# Side-chain substitutions in a minibinder against a bacterial target

The target is a bacterial methylene-tetrahydrofolate reductase C-terminal-like domain-containing protein.

Target sequence: MIVAERKPLEQIEGMIEGMQKILVAGCGTCVAVCMAGGEKEVEILAAQLRMRAKLKGIQRTVDEITVTRQCDREYLDQLAKYVGQYDAVVSTACGAGVQFLAERYDDKIVLPALNTLFIGVAEGPGQWSQRCMACEDCILDQTGGICPMTICAKNLLNGPCGGTNHGKCEVGDDRDCAWTLIYRKLEKLGRLDYMRKIQPPKDYSVMTKPGRYSHEAYEEAEKKEDKE

Starting minibinder: NLLVEILRERYRRSGGSKDFFMEMSEDELIDIFEEKVEENGLSEEEADELFMRLLEFMTDYHYYTERFGMNFEQVVKRL

Computed backbone of the complex, before any changes:
């Protein structure tokens, strides 16, 4: 999931300074699962903004809506009959959803309520960790499903640095050595021969440029439809 | 602890509801807060800080009750 965190209330309050009609728009997918921007989190934020305005003597209306996901045009279209009534939309989506909302309603002020953090997983109650960097060249088949790019502090692609101390990384912070974990997993799976494979250097420029992707099946279907 | 006093009074008025923040009238919460500010002679700055802590507790209470299954007393003890 995309993991995100709510901005401090004071920062969000500063974004709407001088505005009277606010719509808080939630996203019911990734940010709902990480408890940052789903329907319940929207209800809490809207209540916080209303109570803060009342205490300050500010005349403000704060309404709420949550769509299944803001990174999808079909769900964003559901906002069309509401958006015109407001001075701004405060979105609790990840950065991709916020941008897509602002694109769809290009005459509206759209404001972010969250900071987008990473692609990750739930470790336990209230705890999330990064597991992917969108490197475009996944090698998890060769590492027993353990990513050296996200887990190794040195990002080593071709085995350990030799600084392991009882399965812990020499960098510190009680961090597991990624390559010790990979070795143990490959041993358990009977796939230790993968430790001898040499990985080429990663092309890190893919993480600094906007990506695009088209599915071949949909491209072929589109070409046939256009000719018909 | 003045924050805890406000939270307990609101919780009591809700009849002990798990979702007592969202089931309450916002004006009632503000009234409880303003009464405690006056009773304790808080400065404008002290009152503003206390209210921000009260609002931050709404977020924390949501996380602790929904993810950890904590009840009101368990969450308040962390204050």
């Amino acid at each position: 999931m995309i993991v995100a965190e709510r901005k401090p209330l004071e920062q969000i309050e500063g974004m709407i300074e001088g505005m009277q009609k606010i719509l808080v728009a939630g996203c019911g997918t990734c940010v709902a699962v990480c408890m940052a921007g789903g329907e319940k989190e929207v209800e809490i934020l809207a209540a916080q903004l209303r109570m803060r305005a009342k205490l300050k003597g500010i005349q403000r209306t704060v309404d709420e809506i949550t769509v299944t996901r803001q990174c999808d045009r079909e769900y964003l279209d559901q906002l069309a009959k509401y958006v015109g009534q407001y001075d701004a939309v405060v979105s609790t989506a990840c950065g991709a959803g916020v941008q897509f909302l602002a694109e769809r309603y290009d005459d509206k002020i759209v404001l972010p309520a969250l900071n987008t953090l990473f692609i990750g997983v739930a470790e336990g109650p209230g705890q999330w960790s990064q597991r992917c960097m969108a490197c475009e060249d996944c090698i998890l088949d060769q590492t027993g499903g353990i990513c050296p790019m996200t887990i190794c502090a040195k990002n080593l692609l071709n085995g350990p640095c030799g600084g392991t101390n009882h399965g812990k990384c020499e960098v510190g912070d009680d961090r597991d050595c990624a390559w010790t974990l990979i070795y143990r997993k490959l041993e358990k799976l009977g796939r230790l021969d993968y430790m001898r494979k040499i990985q080429p250097p990663k092309d890190y420029s893919v993480m600094t440029k906007p990506g695009r992707y088209s599915h071949e099946a949909y491209e072929e279907a589109e070409k046939k439809e256009d000719k018909e | 602890n003045l924050l805890v006093e406000i939270l307990r009074e609101r919780y009591r008025r809700s009849g002990g509801s798990k979702d007592f923040f969202m089931e309450m009238s916002e004006d009632e919460l503000i009234d409880i807060f303003e009464e405690k500010v006056e009773e304790n002679g808080l400065s404008e700055e002290e009152a503003d800080e206390l209210f921000m802590r009260l609002l931050e507790f709404m977020t924390d209470y949501h996380y602790y009750t929904e993810r950890f299954g904590m009840n009101f007393e368990q969450v308040v003890k962390r204050l």

All structures and binding outcomes described here are computed predictions, and none comes from an experiment.

## 1. Ser17Leu

If Ser17Leu is engineered into the starting binder, the target is predicted to find it an essentially unchanged partner. Position 17 lies in a binder loop, where neither serine nor leucine makes lasting contact with the target. The starting design remains the template, the best design so far, on which the next step is built.

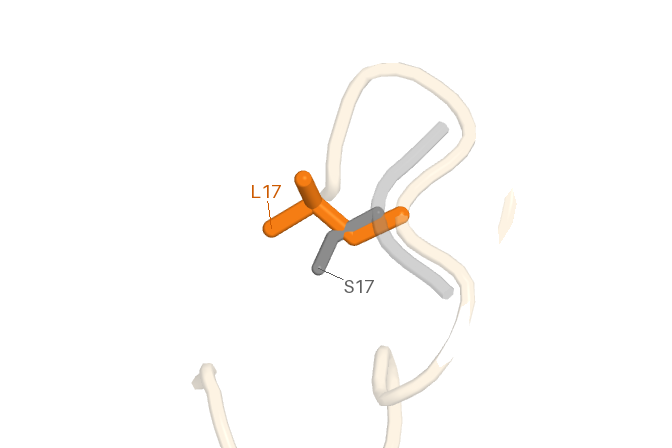
Ser17Leu, with no target residue near enough to draw; in the close-ups the old side chain is gray, the new one orange and target residues blue. Each close-up shows one of several predicted models, with close polar atoms joined by dashes; some don't hold up in repeat predictions, and the text doesn't count them.

## 2. Arg67Leu

Against the template, Arg67Leu likely wins on binding. On the binder's third helix, arginine rests against the target's loop residues Met35 and Pro125, and leucine keeps the same partners. Both are nonpolar, so a compact hydrocarbon side chain plausibly suits them better than a long, flexible one whose charge finds no salt bridge. Leu67 enters the template.

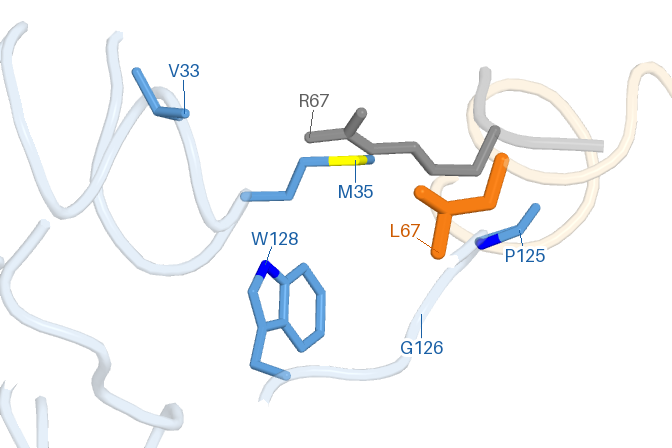
Arg67Leu beside target Val33, Met35, Pro125, Gly126 and Trp128.

## 3. Glu26Val + Phe33Val

In the mutant Glu26Val + Phe33Val, predicted binding is greatly diminished. Both positions lie on the binder's second helix. Glu26 lies against target Ala47, Arg50 and Met51 and forms salt bridges with Arg50 and Lys54, whereas valine only touches Met51 and Lys54. Phe33 meets target Leu55, which the shorter valine no longer reaches.

Binder Ile30 picks up target Leu55, but it and binder Phe51 lose target Met51, and binder Leu55 stops packing against target Gln48. Lost charge pairing and lost nonpolar contact may both matter, and this step cannot separate them. The template is kept.

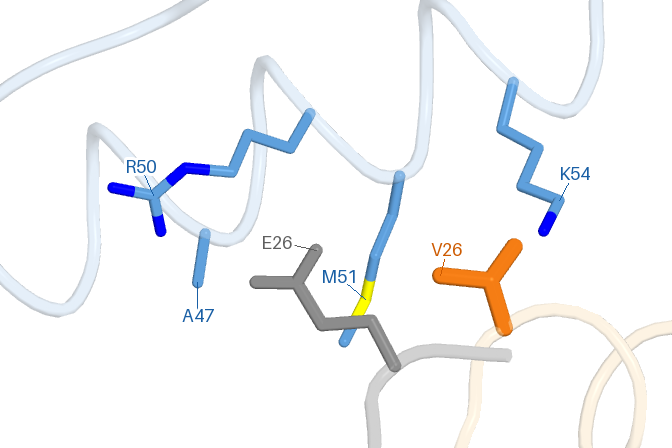
Glu26Val with target Ala47, Arg50, Met51 and Lys54.

## 4. Leu29Val + Met52Gln

Leu29Val + Met52Gln probably makes little difference to binding. On the second helix, valine preserves the contact of Leu29 with target Met51. On the third, Met52 lies across target Leu9, Glu10 and Arg52, while glutamine only grazes Arg52. Binder Phe21 gains contact with target Met51, and binder Asp48 loses its salt bridge to target Arg52. The methionine's packing appears dispensable, unless other changes compensate for it. Neither substitution is retained.

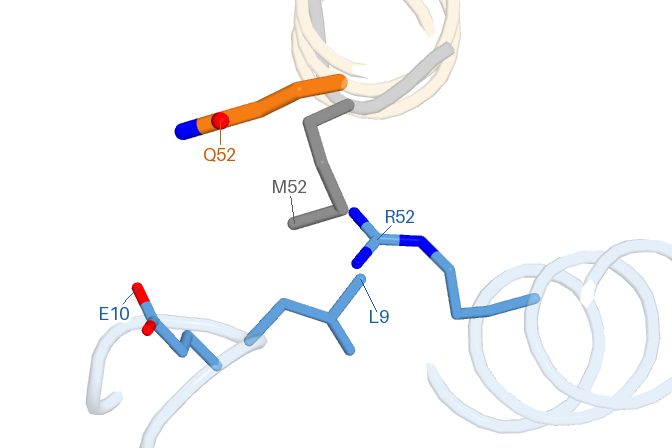
Met52Gln with target Leu9, Glu10 and Arg52.

## 5. Met52Asp + Met70Glu

If Met52Asp + Met70Glu is built into the template, the target is expected to find it a tighter partner. Aspartate trades the methionine's packing for a salt bridge with target Arg52, which binder Asp48 gives up. It also comes close to the like charge of target Glu10. Position 70, in a binder loop, has no persistent target contact as either residue.

The new ion pair may outweigh the nearby repulsion, but an indirect effect of Glu70 is also possible, so neither substitution can be credited alone. Both are carried forward.

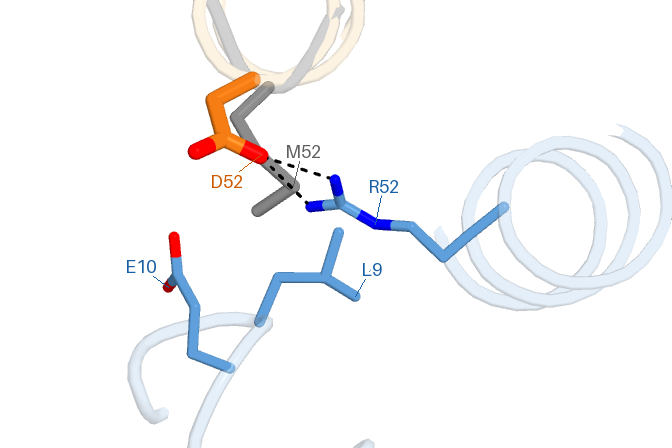
Met52Asp with target Leu9, Glu10 and Arg52.

## 6. Leu29Ile

Compared with the template, Leu29Ile likely ties on binding. Isoleucine meets target Met51 as leucine does. Binder Phe21, Met22 and Met58 gain contacts with target Met51, Ile44 and Ala47, respectively, without a clear benefit. Together with the valine of step 4, this suggests that position 29 accepts aliphatic side chains of different shapes. Leu29 stays.

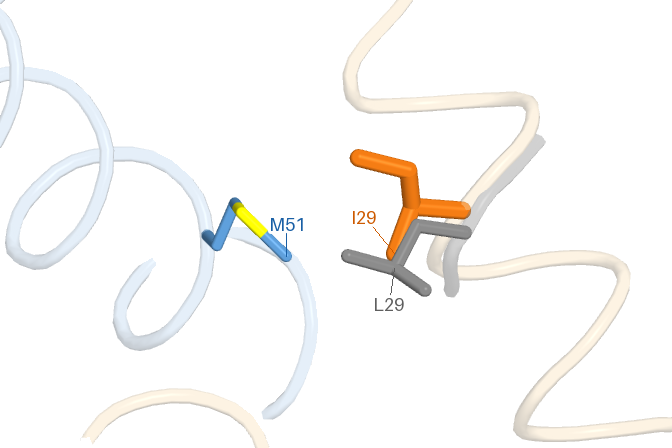
Leu29Ile against target Met51.

## 7. Ile30Pro

The mutant Ile30Pro shows sharply diminished binding in the prediction. Ile30 sits against target Met51 and Lys54, and proline touches these and Leu55 as well. Binder Asp31, Glu34 and Phe51 also gain contacts, with target Lys54, Leu55 and Arg52, respectively. Binder Glu26, however, loses its packing against target Ala47 and Met51 and its salt bridge to Lys54.

Proline lacks the backbone amide hydrogen that a helix uses for hydrogen bonding. It plausibly distorts the second helix and displaces Glu26, a turn away, at a cost the added contacts do not repay. The substitution is discarded.

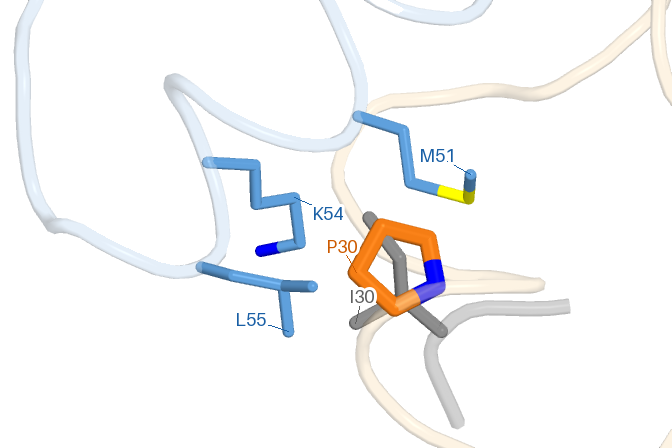
Ile30Pro with target Met51, Lys54 and Leu55.

## 8. Glu34Met

Glu34Met probably leaves binding as it is. Glutamate, on the binder's second helix, only brushes target Leu55, and methionine does the same. A nonpolar side chain might seem the better match for leucine, but the contact is apparently too marginal for that to matter. The template keeps Glu34.

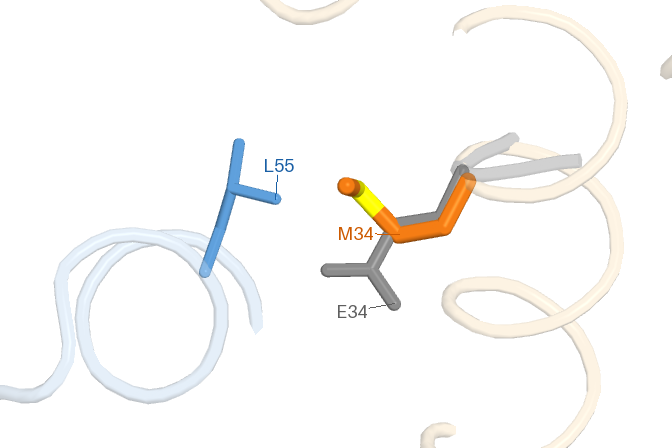
Glu34Met near target Leu55.

## 9. Asp52His + Met58Leu

With Asp52His + Met58Leu engineered into the binder, the target is predicted to find it a looser partner. Histidine replaces the repulsion from target Glu10 with a hydrogen bond, but forfeits the salt bridge to target Arg52. Further along the third helix, Met58 nestles against target Gln48 and Met51, whereas the shorter, branched leucine only skims these and Ile44. The lost ion pair, the looser packing or both could be responsible. The template is unchanged.

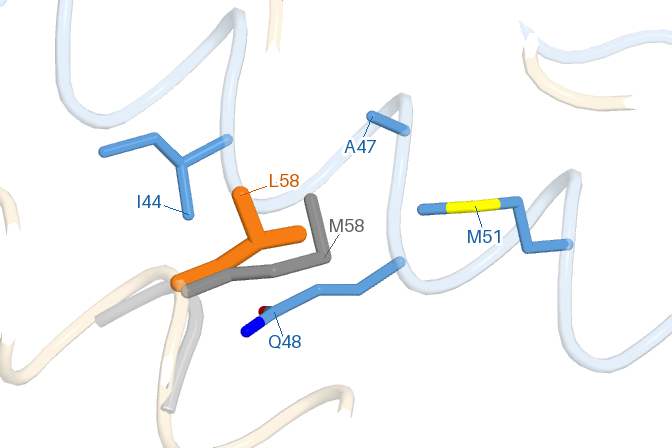
Met58Leu with target Ile44, Ala47, Gln48 and Met51.

## 10. Tyr63Phe

Against the template, Tyr63Phe likely draws level on binding. Tyr63, on the third helix, lies against target Met35 and hydrogen-bonds to its backbone. Phenylalanine, lacking the hydroxyl, rests on target Gly126 instead. Binder Leu67 loses its own contact with Gly126, while binder Glu34 settles against target Leu55. The hydrogen bond seems to contribute little overall, and Tyr63 stays.

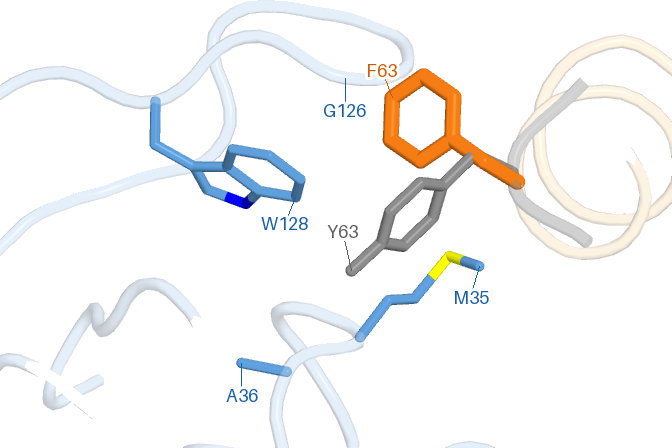
Tyr63Phe with target Met35, Ala36, Gly126 and Trp128.

## 11. Asp27Glu

In the mutant Asp27Glu, computed binding is preserved. Asp27, on the second helix, forms a salt bridge with target Lys54, while the longer glutamate simply lies against the lysine. This ion pair appears replaceable, perhaps because binder Glu26 also pairs with Lys54. The substitution is not adopted.

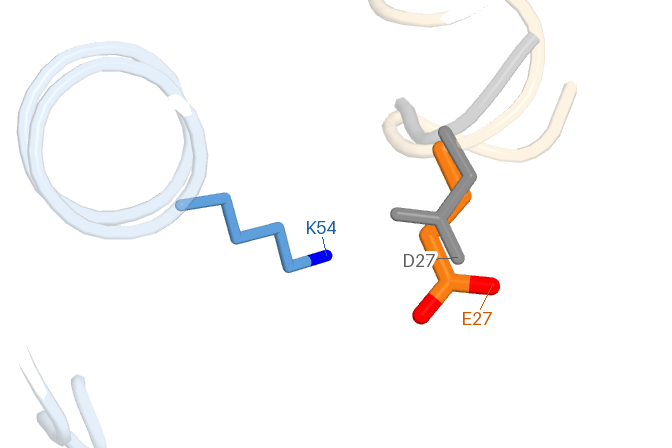
Asp27Glu beside target Lys54.

## 12. Phe33Leu

Phe33Leu probably impairs binding. Leucine fails to hold the contact that the aromatic ring makes with target Leu55, although binder Ile30 picks up that residue. Binder Phe51 loses target Met51, binder Leu67 loses target Pro125, and binder Asp52 is no longer close to target Glu10.

Valine at this position, in step 3, also lost target Leu55 and was accompanied by the same loss at Phe51. The ring's reach and bulk therefore seem to matter, beyond its being nonpolar. Phe33 is kept.

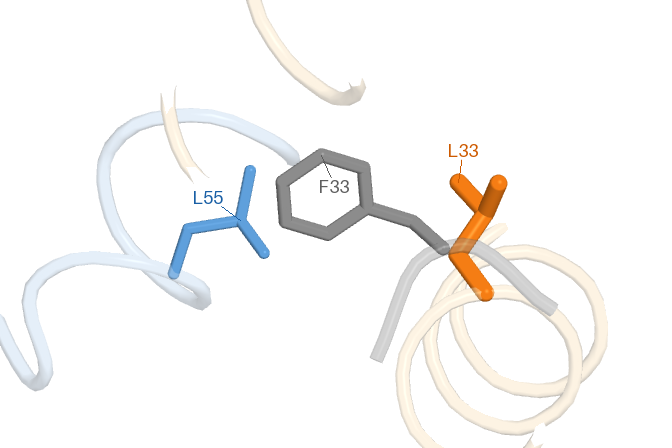
Phe33Leu near target Leu55.

## 13. Arg10Met

If Arg10Met is introduced, the target is predicted to find the binder a tighter partner. Position 10 lies on the first helix and has no lasting target contact as either residue. Elsewhere, binder Met22, Glu26 and Glu34 gain packing against target Ile44, Lys54 and Leu55, respectively, while binder Leu67 loses target Gly126. Direct contacts do not explain the gain, which may arise from how the binder's helices settle together. Met10 joins the template.

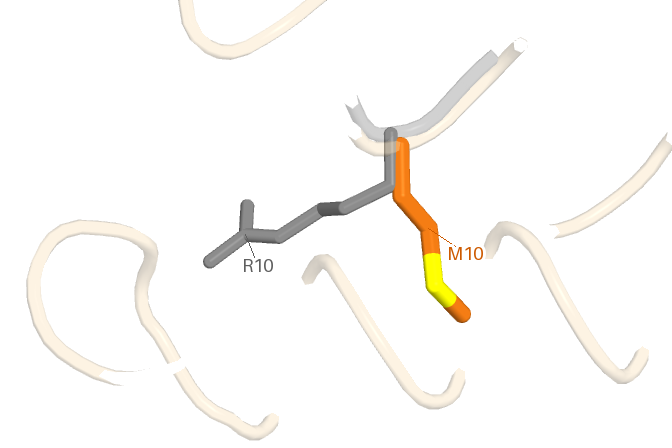
Arg10Met, with no target residue near enough to draw.

## 14. Ile30Val

Set against the template, Ile30Val likely ties on binding. Isoleucine here contacts target Met51 and Leu55, and valine keeps both and adds Lys54. Binder Glu26 loses its salt bridge to that lysine at no evident cost. A slightly smaller branched side chain seems sufficient for this nonpolar patch. Ile30 remains.

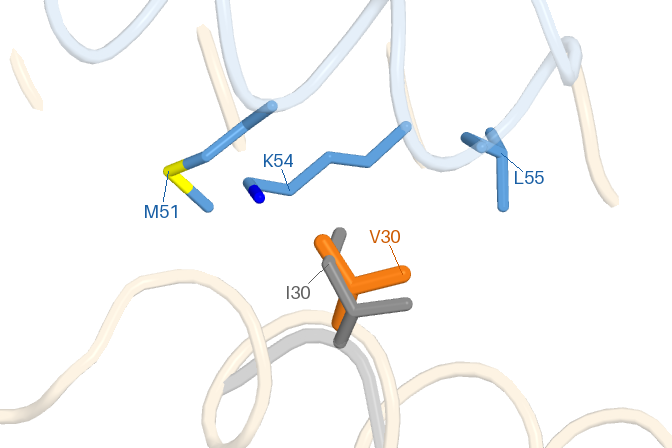
Ile30Val with target Met51, Lys54 and Leu55.

## 15. Leu54Val

The mutant Leu54Val has its predicted binding preserved. Leu54, on the binder's third helix, makes only glancing contact with target Met51, and valine makes none that lasts. So faint a contact presumably contributes little. The template is unchanged.

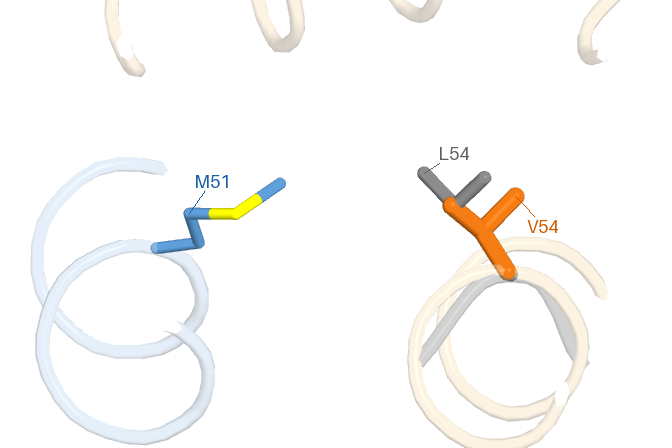
Leu54Val near target Met51.

## 16. Ile30Gln

Ile30Gln probably weakens binding. Glutamine gives up target Met51 and Leu55 and touches only Lys54. Binder Glu26 loses both its packing and its salt bridge with that lysine, and binder Met22 loses target Ile44, although binder Leu67 regains target Gly126.

The Glu26–Lys54 bridge also disappears with the tolerated valine, so its loss alone is an unlikely explanation. Taken together, the variants suggest that position 30 needs a nonpolar side chain that leaves the helix intact. Ile30 is retained.

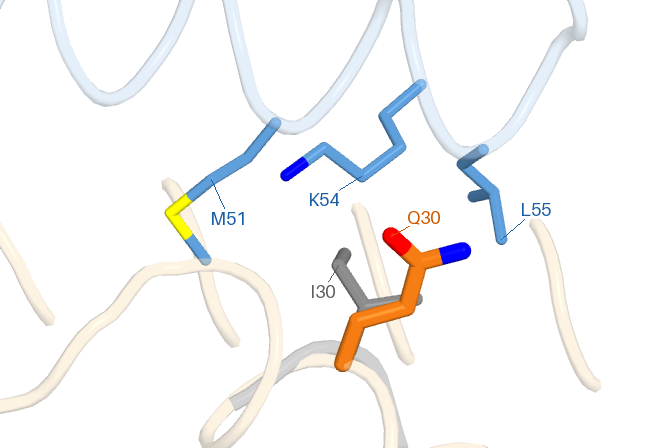
Ile30Gln with target Met51, Lys54 and Leu55.

## 17. Thr59Val

If Thr59Val is engineered into the template, the target is expected to find it much the same partner. Thr59, on the third helix, hydrogen-bonds to target Gln48. Valine has a similar shape but no hydroxyl, and lightly touches target Arg6, Ile44 and Gln48. The hydrogen bond appears nonessential, and the template keeps Thr59.

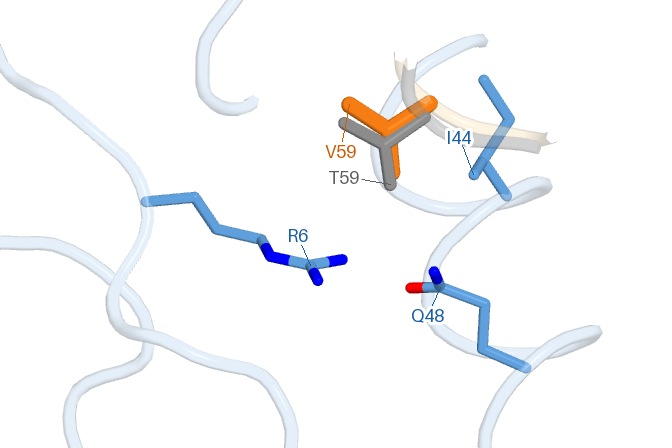
Thr59Val with target Arg6, Ile44 and Gln48.

## 18. Thr59Asp

Against the template, Thr59Asp likely ties on binding. Aspartate keeps a hydrogen bond to target Gln48 and adds a salt bridge with target Arg6. The cost of stripping water from the charged groups may cancel what the pair gains. With valine also neutral, the position seems broadly tolerant, and Thr59 stays.

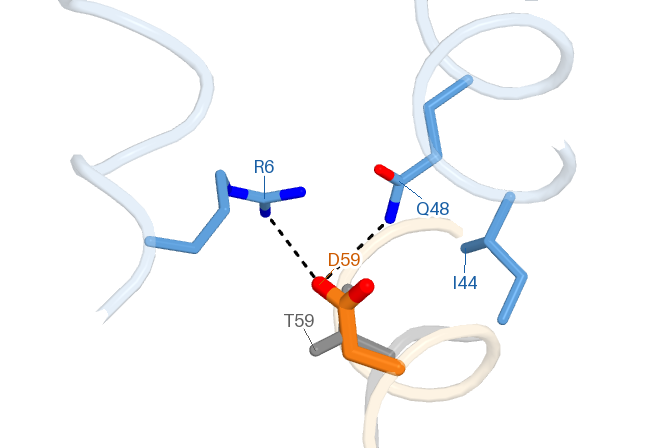
Thr59Asp with target Arg6, Ile44 and Gln48.

## The resulting design

The best design is the template from step 13, which carries Arg10Met + Met52Asp + Arg67Leu + Met70Glu. It is predicted to bind far better than the starting design, and its interface is modelled with confidence.

Final sequence: NLLVEILREMYRRSGGSKDFFMEMSEDELIDIFEEKVEENGLSEEEADELFDRLLEFMTDYHYYTELFGENFEQVVKRL

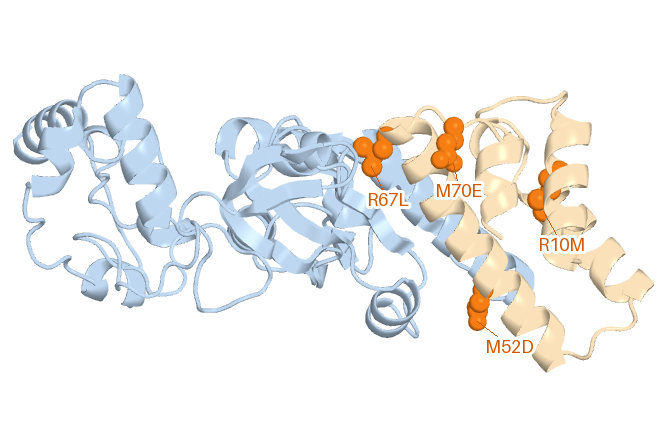
The final complex, with the target pale blue, the binder pale orange and the side chains that differ from the start as orange spheres.

## What the target asks of a binder

The predictions favor nonpolar cover for the target's helical face around Met51 and Leu55. On the binder's second helix, this means an aliphatic residue at 29, isoleucine or valine at 30, and phenylalanine at 33. On the third helix, binder Phe51, Leu55 and Met58 complete the cover, though none is tested alone. At the target's Met35 and Pro125 loops, leucine is preferred to arginine at binder position 67. Binder His62, which hydrogen-bonds to target Glu41, and binder Phe68, against target Pro125, also contribute contacts but are never varied.

Around this core, the favored design sets acidic side chains against the target's basic ones: binder Glu26 against target Arg50 and Lys54, and binder Asp52 against target Arg52. The evidence for both comes from paired substitutions, and an extra salt bridge need not help, as Asp59 shows. Binder positions 17, 27, 34, 54, 59 and 63 tolerate the replacements tried, while methionine is favored at 10 despite lying outside the interface.

The predictions argue against proline or glutamine at binder position 30 and smaller aliphatic residues at 33. They also advise caution in removing the carboxylates at 26 and 52 or replacing Met58.